Fitting a nanobody to the helices of a hemerythrin domain

How can a binder grip a surface where oily and water-loving groups sit side by side? The target, a hemerythrin domain-containing protein from Azohydromonas, presents helices that mix tryptophan and leucines with glutamines and acidic residues. A partner has to cover the nonpolar patches without leaving polar groups stranded.

Target sequence: MQALLNHQRPERLAVPAIDSLQSLDATHRQVLTHLEQLRELVGLIEAQGASARTRTQAEEIRDFFGGRAREHHQDEEDLVFPVLLEQGDAELTQHVQRLQQDHGWLEQCWLELSPQLATLAAGYSGCDLDQLRQGVELFAELYQDHIALEEGVVFPAARRVFAARRPSRAPLPA

Starting nanobody: QVQLQESGGGLVQAGGSLRLSCAASGNSISNLIMGWYRQAPGKEREFVAAIGSDGNARYADSVKGRFTISRDNAKNTVYLQMNSLKPEDTAVYYCASIFSGYWGQGTQVTVSS

This is the structural model for those sequences.
Amino acid sequence: MQALLNHQRPERLAVPAIDSLQSLDATHRQVLTHLEQLRELVGLIEAQGASARTRTQAEEIRDFFGGRAREHHQDEEDLVFPVLLEQGDAELTQHVQRLQQDHGWLEQCWLELSPQLATLAAGYSGCDLDQLRQGVELFAELYQDHIALEEGVVFPAARRVFAARRPSRAPLPA
Amino acid sequence: QVQLQESGGGLVQAGGSLRLSCAASGNSISNLIMGWYRQAPGKEREFVAAIGSDGNARYADSVKGRFTISRDNAKNTVYLQMNSLKPEDTAVYYCASIFSGYWGQGTQVTVSS
């Protein structure tokens, strides 16, 4: 999937560039925005019931978390985490392993939450709004804590490693 | 359909430990995110802990470092190990599926000073 979307990309570097971390940070802002929109959507359904508007908002949120957010996690696992694990730093390795586990949690939460959101936003009975609210709060808190660890610890370490790998002159053999 | 049955509650002195069990019947809970909630008299039910199918756990701040949630999927059971108990931990403890709406009937935990 991702390779097909990138047919026109320039020749790819052998290791991730520091610009990739800027793109990952930008996606974190989108995640936080969509988490807030998700909370607002649950409140809207509670206050006014389902409507064409709530259906459309749910589709947009589901497209984001089921698509771009997943690709973001795949990019971290493919482009960032292996480089950090190669450093051999035990504390950093523990943080990366924690983040890999978080991606599993977030995916499991989303797989359970997403159909409930679609059902309630479309006006169908079949799940409980209080249950949806509880699930949304757990999902949002997990994601916020996950992003905080990435931005506070792991991405700063990645920036240092990637900066050290950007050649400013012809490299000497290692 | 899943039925959840808690056990292991009781009276314990402050500083003591209890282990709660939540046995599920009817269907497997191995793919569900499971958790514990508690409700003290006159208070709203509050989140205590959750565990994903892969064994990752999340805790309320008030219990971090003292409580441990775990699961044994072969026994279709979830556990809550409660250490260093305080009188403010006194509550009815409920096992639940976080997203699927299954709830146990609760088990009383009372921590005496």

Numbering runs sequentially along each chain, not by an antibody scheme. All structures and effects on binding are computed, not measured.

In the starting model, the binder's I33 in CDR1 and F99 in CDR3 lie against the target's C109 and E112. From CDR2, S53 hydrogen-bonds to target Q108, while R58 forms salt bridges with target E141 and D145. Each step makes substitutions in the best design so far.

What does S53K+F99H do? Prediction: affinity falls. The lysine keeps a backbone hydrogen bond to target Q108 but loses serine's other bond to it. The smaller, more polar histidine gives up phenylalanine's contacts with target C109, L113 and Q116. Either loss could be responsible.

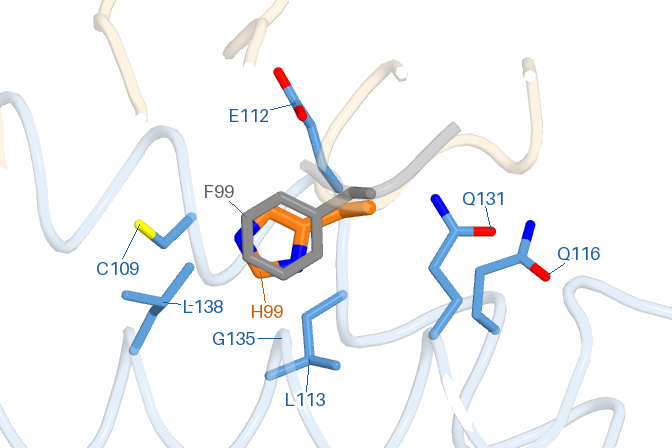
F99H near target C109, E112 and L113, with the old side chain gray, the new one orange and target residues blue. Here and below, any dashes link polar atoms that lie close in one sampled model; the description keeps to bonds found in a majority of the models.

How does A57G, in CDR2, fare? Prediction: affinity rises sharply, and this becomes the best design so far. Both residues only graze target W105, and the binder's F99 even loses its backbone hydrogen bond to target Q116. The contacts do not explain the gain; glycine may let the backbone take a more suitable shape.

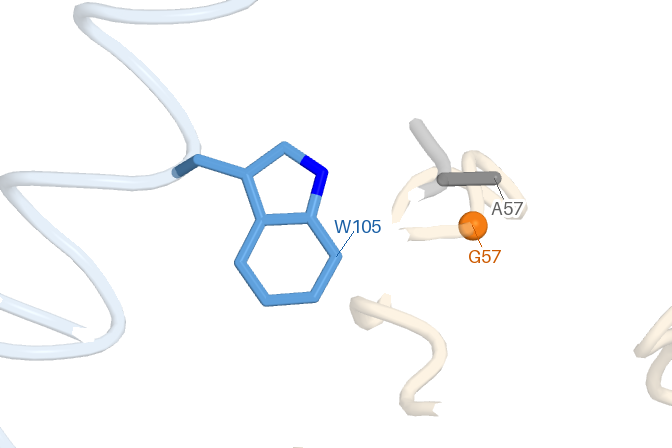
A57G beside target W105.

What follows from I33V? Prediction: affinity falls. Isoleucine by now touches target W105, Q108, C109 and E112. Valine, a carbon shorter, keeps the backbone hydrogen bond to E112 but rests only against Q108. New contacts elsewhere do not compensate, which suggests that isoleucine's reach matters.

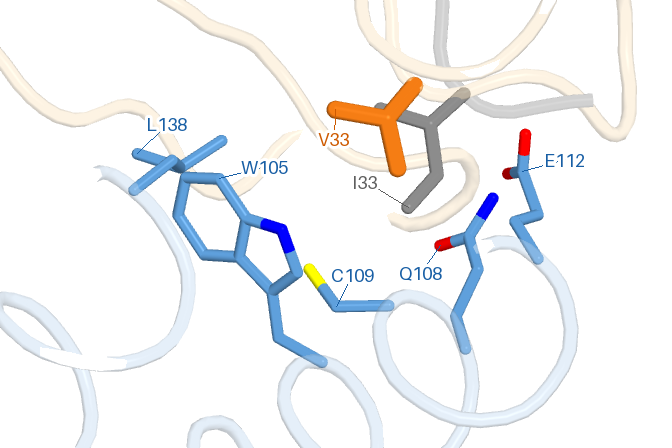
I33V among target W105, Q108, C109 and E112.

And I33N, at the same position? Prediction: a large fall in affinity. Asparagine hydrogen-bonds to target W105 but loses all of isoleucine's packing and the backbone bond to target E112. The binder's S53 also loses its backbone bond to target Q108. A polar amide seems a poor replacement for hydrocarbon here.

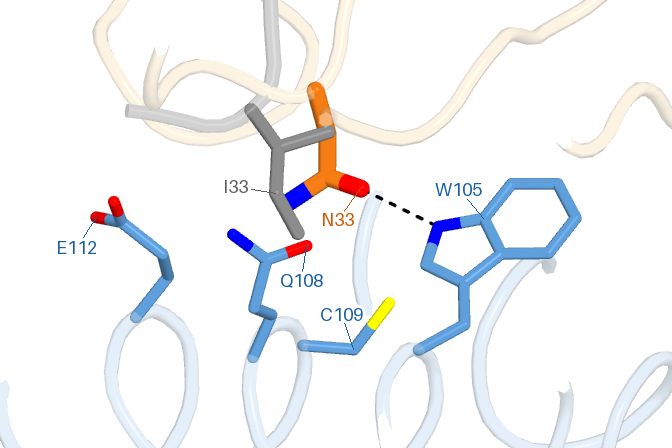
I33N with target W105, Q108, C109 and E112.

What about G57A+F99L? Prediction: affinity falls steeply. Leucine gains backbone hydrogen bonds to target Q116 and Q131 but leaves target L113, and the binder's R58 trades its salt bridge with target D145 for one with D102. Restoring alanine undoes the earlier gain from glycine, so leucine need not be the main cause.

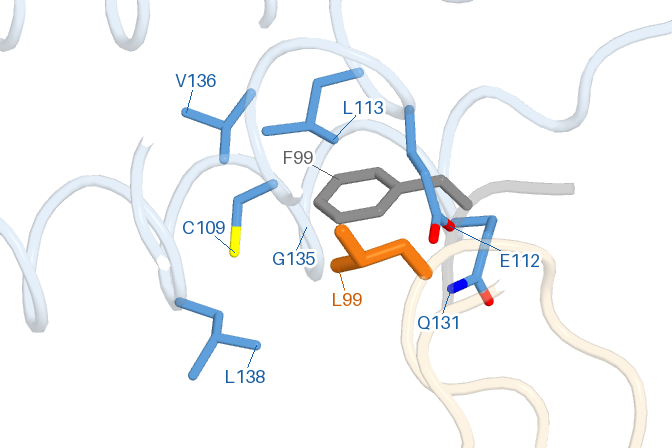
F99L near target C109, E112, L113 and G135.

How does the binder take N56F+I98S? Prediction: affinity falls by a wide margin. Before, N56 in CDR2 rested against target Q101, and the backbone of I98 in CDR3 bonded to target Q131. The variant cannot be placed reliably on the target, so neither the added ring nor the lost hydrocarbon can be singled out.

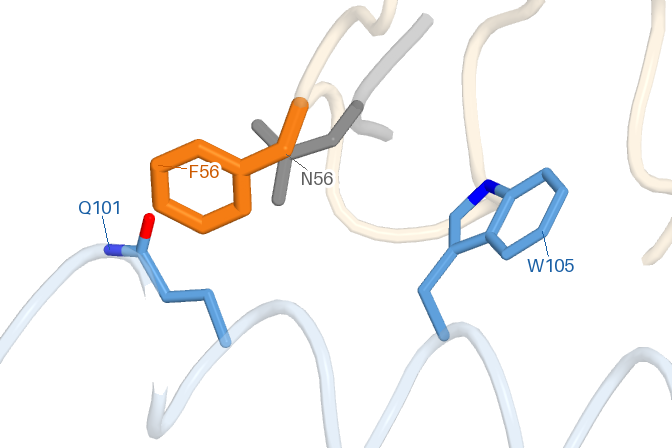
N56F near target Q101 and W105.

What comes of L32V, in CDR1? Prediction: affinity falls. Both side chains merely brush target Q108 and E112. Contacts shift elsewhere, with the binder's S97 losing its backbone hydrogen bond to target Q131, so the effect may be indirect, through the way the loops sit.

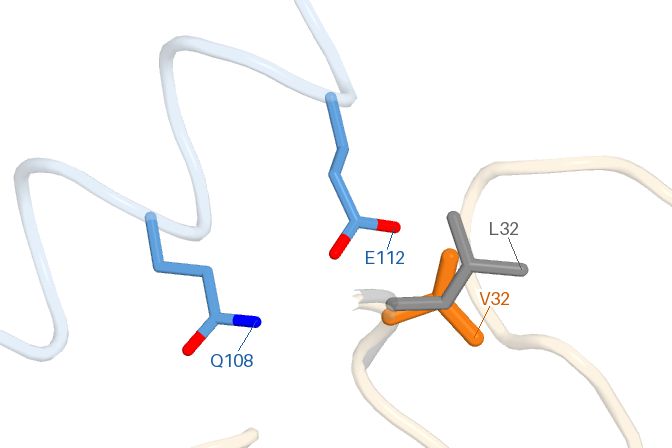
L32V beside target Q108 and E112.

What is the effect of R58N+F99H? Prediction: affinity falls heavily. Arginine had lain against target L142 and paired with D145, and phenylalanine had covered the patch around target C109 and L113. The variant has no dependable modelled position. Losing a charge pair and a nonpolar ring together is a plausible cause.

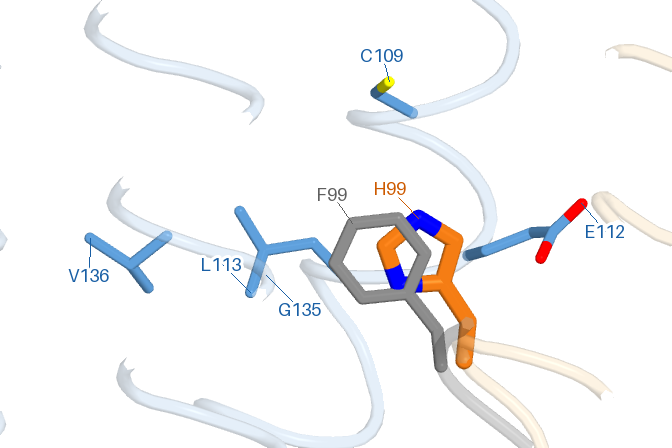
F99H near target C109, E112 and L113, with the variant laid onto the earlier design's pose.

How does I51W+N56H turn out in CDR2? Prediction: there is a large fall in affinity. Tryptophan makes no more contact with target W105 than isoleucine did. Histidine only skims target Q101, where asparagine sat closely, and the binder's S53 loses its backbone bond to target Q108. The added bulk may distort the loop.

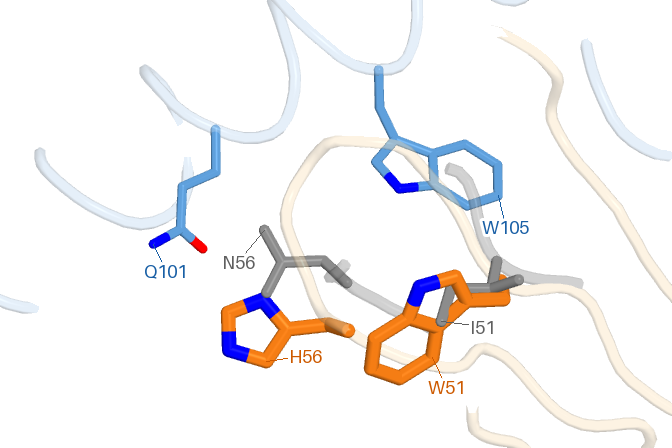
I51W and N56H near target Q101 and W105.

What happens with G52N+G57P? Prediction: affinity rises, and both substitutions are carried forward. Asparagine settles against target W105 and Q108, which glycine hardly reached. Proline remains at the fringe of W105 and may steady the loop. The new packing is the visible change, but the two effects are not separated.

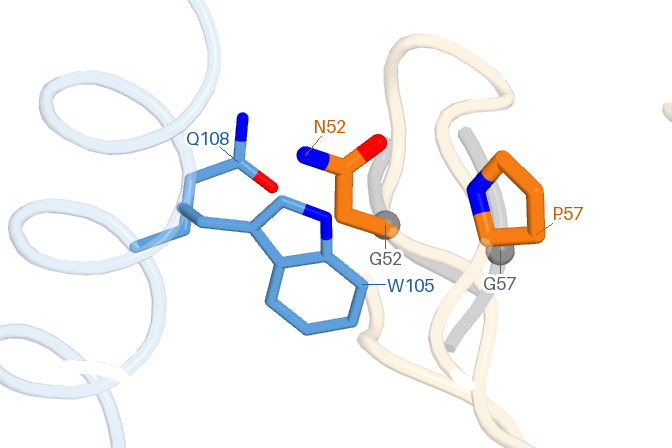
G52N and G57P with target W105 and Q108.

What does F99L do alone? Prediction: affinity falls. Leucine touches the same target residues as phenylalanine and adds a backbone hydrogen bond to target Q116. However, the binder's I33 loses packing against target E112, R45 its salt bridge with target D130, and S97 its bond to target Q131. The broad ring may seat the whole binder better.

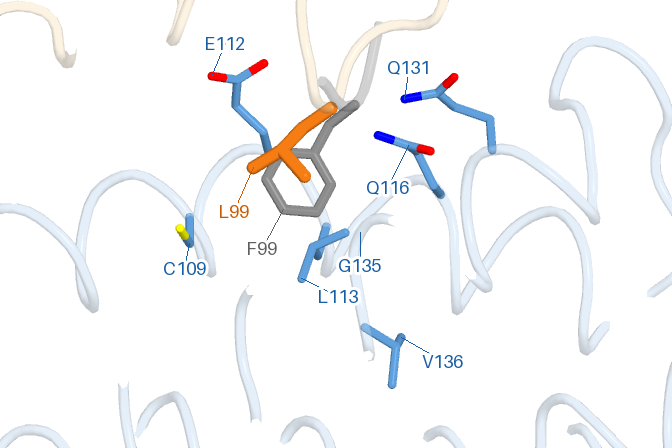
F99L among target C109, E112, L113 and Q116.

And I51F+G101D? Prediction: affinity falls sharply. The binder's I51 had little contact with target W105, while the backbone of G101 in CDR3 bonded to target Q131. No trustworthy arrangement emerges for the variant. Bulk at 51 or a new acid near target D128 could be the reason.

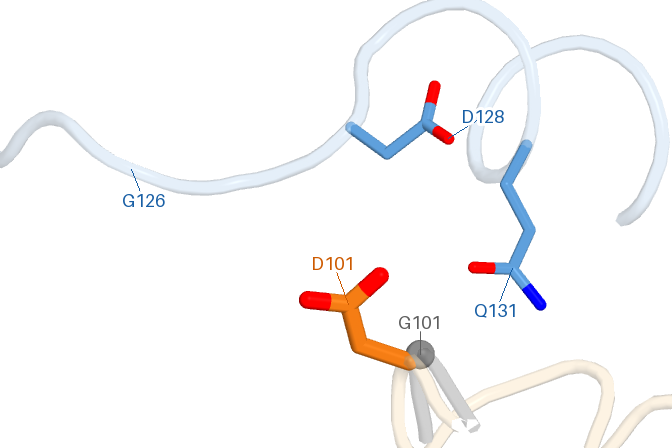
G101D near target G126, D128 and Q131, with the variant laid onto the earlier design's pose.

Where does I98V+S100L, in CDR3, lead? Prediction: affinity rises, giving a new best design so far. Valine preserves the backbone hydrogen bond to target Q131. Serine scarcely met target E112, whereas leucine lies against target Q116, whose side chain offers a short hydrocarbon stretch despite its polar tip.

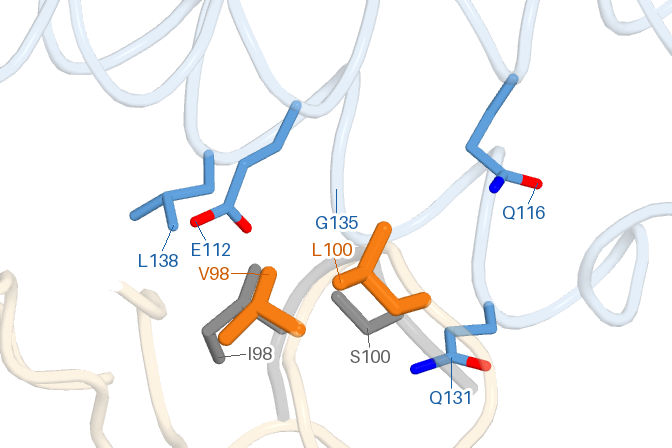
I98V and S100L near target E112, Q116 and Q131.

What if V98I is then applied? Prediction: affinity holds about level, and valine stays. Either residue bonds to target Q131 through its backbone. This points to S100L as the source of the preceding gain.

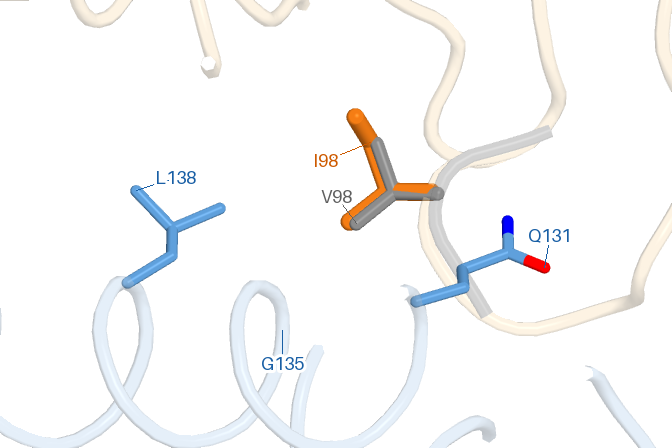
V98I near target Q131, G135 and L138.

How does I33E+P57E fare? Prediction: affinity falls a long way. The model no longer places the binder with any certainty. Glutamate replaces both the proline at the edge of target W105 and the isoleucine that lay against target C109 and E112. Repulsion from E112 is plausible, though position 57 may contribute too.

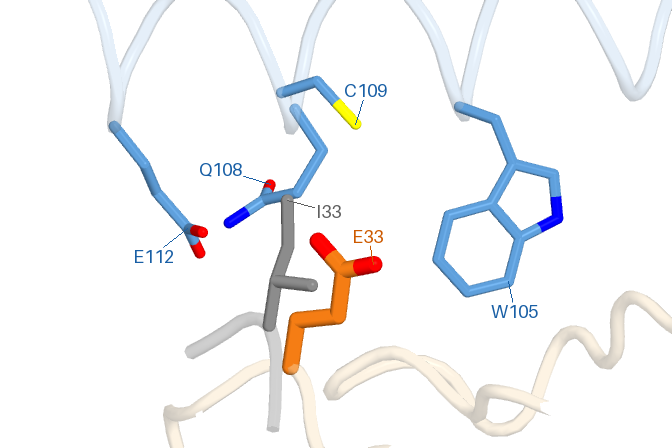
I33E with target W105, Q108, C109 and E112.

What does N31F do in CDR1? Prediction: affinity is essentially unchanged, and the substitution is not kept. Like asparagine, phenylalanine has only glancing contact with target E112, so the ring apparently finds little to cover.

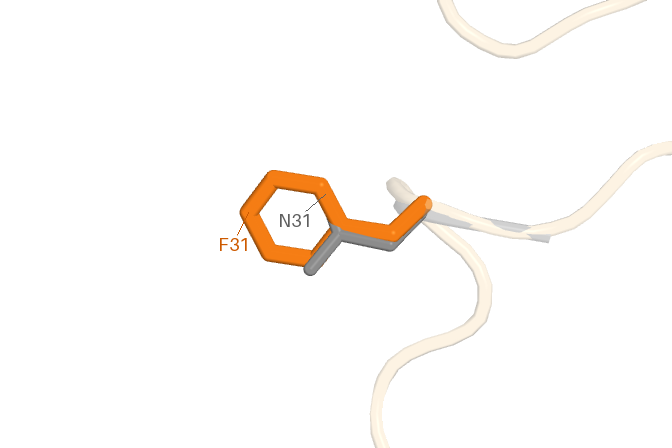
N31F, with no target residue close enough to be drawn.

What about G101R? Prediction: affinity stays about the same, so glycine remains. Glycine by now only brushes target C127 and Q131. Arginine hydrogen-bonds to the backbone of target G126, and the binder's L100 gains a backbone bond to target Q131. Such bonds may do little more than replace bonds to water.

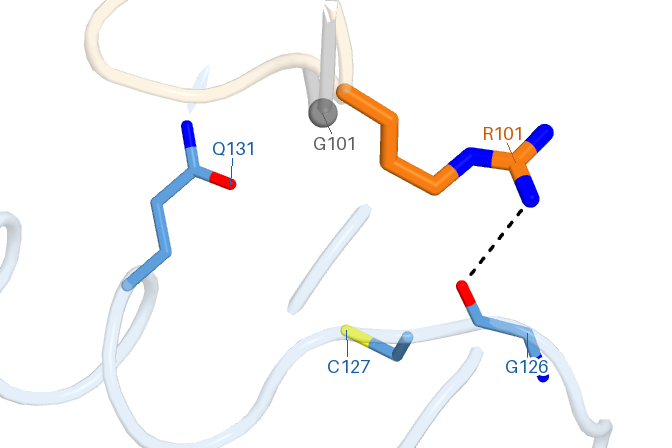
G101R near target G126, C127 and Q131.

What results from A50L+R58K, in CDR2? Prediction: affinity falls. Leucine presses against target W105 and L138, which alanine scarcely reached. Lysine avoids arginine's close approach to the like-charged target R98, but loses the salt bridge with target D145 and the contact with L138. The binder's N56, S97 and W103 also lose hydrogen bonds. Either substitution could be behind this.

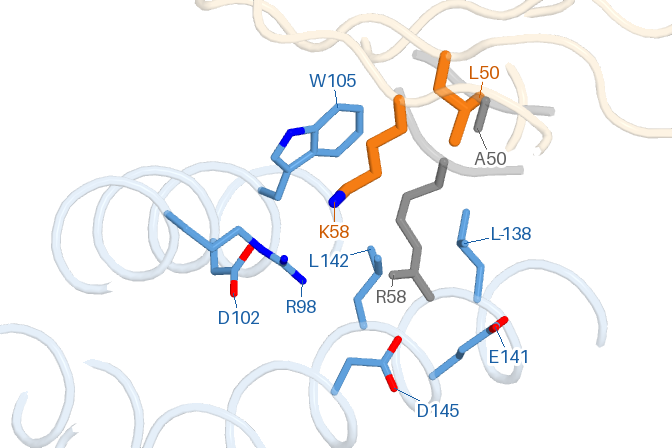
A50L and R58K near target W105, L138, L142 and D145.

The best design overall carries G52N+A57P+I98V+S100L. Its predicted affinity is far above that of the start, and its interface is modelled with confidence.

Final nanobody: QVQLQESGGGLVQAGGSLRLSCAASGNSISNLIMGWYRQAPGKEREFVAAINSDGNPRYADSVKGRFTISRDNAKNTVYLQMNSLKPEDTAVYYCASVFLGYWGQGTQVTVSS

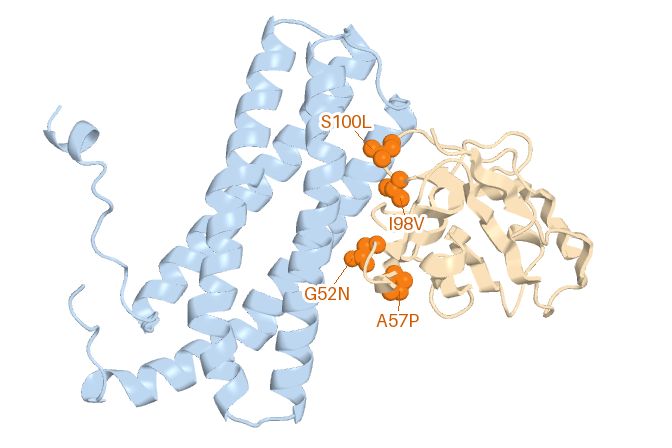
The whole final complex, with the target pale blue, the binder pale orange and side chains that differ from the start as orange spheres.

What, then, does this target want? The predictions favor well-fitted nonpolar side chains at the centre: the binder's I33 across target W105, Q108, C109 and E112, and F99 over target C109, E112, L113 and G135. Leucine at binder position 100 extends that cover to target Q116, while 98 accepts valine or isoleucine.

Around this centre, they favor asparagine at binder position 52, against target W105 and Q108, together with proline at 57, where glycine also outdoes alanine. The binder retains S53 and D54 bonding to target Q108, R58 reaching target D145, and CDR3 backbone bonds to target Q131. Framework residues Y37, R45 and F47 meet target Q134.

The predictions argue against smaller or polar residues at binder positions 33 and 99, and against valine at 32. Rings at 51 or 56, replacements for R58 and added acids also fare poorly, though only in paired substitutions. An extra hydrogen bond is not enough in itself to raise predicted affinity.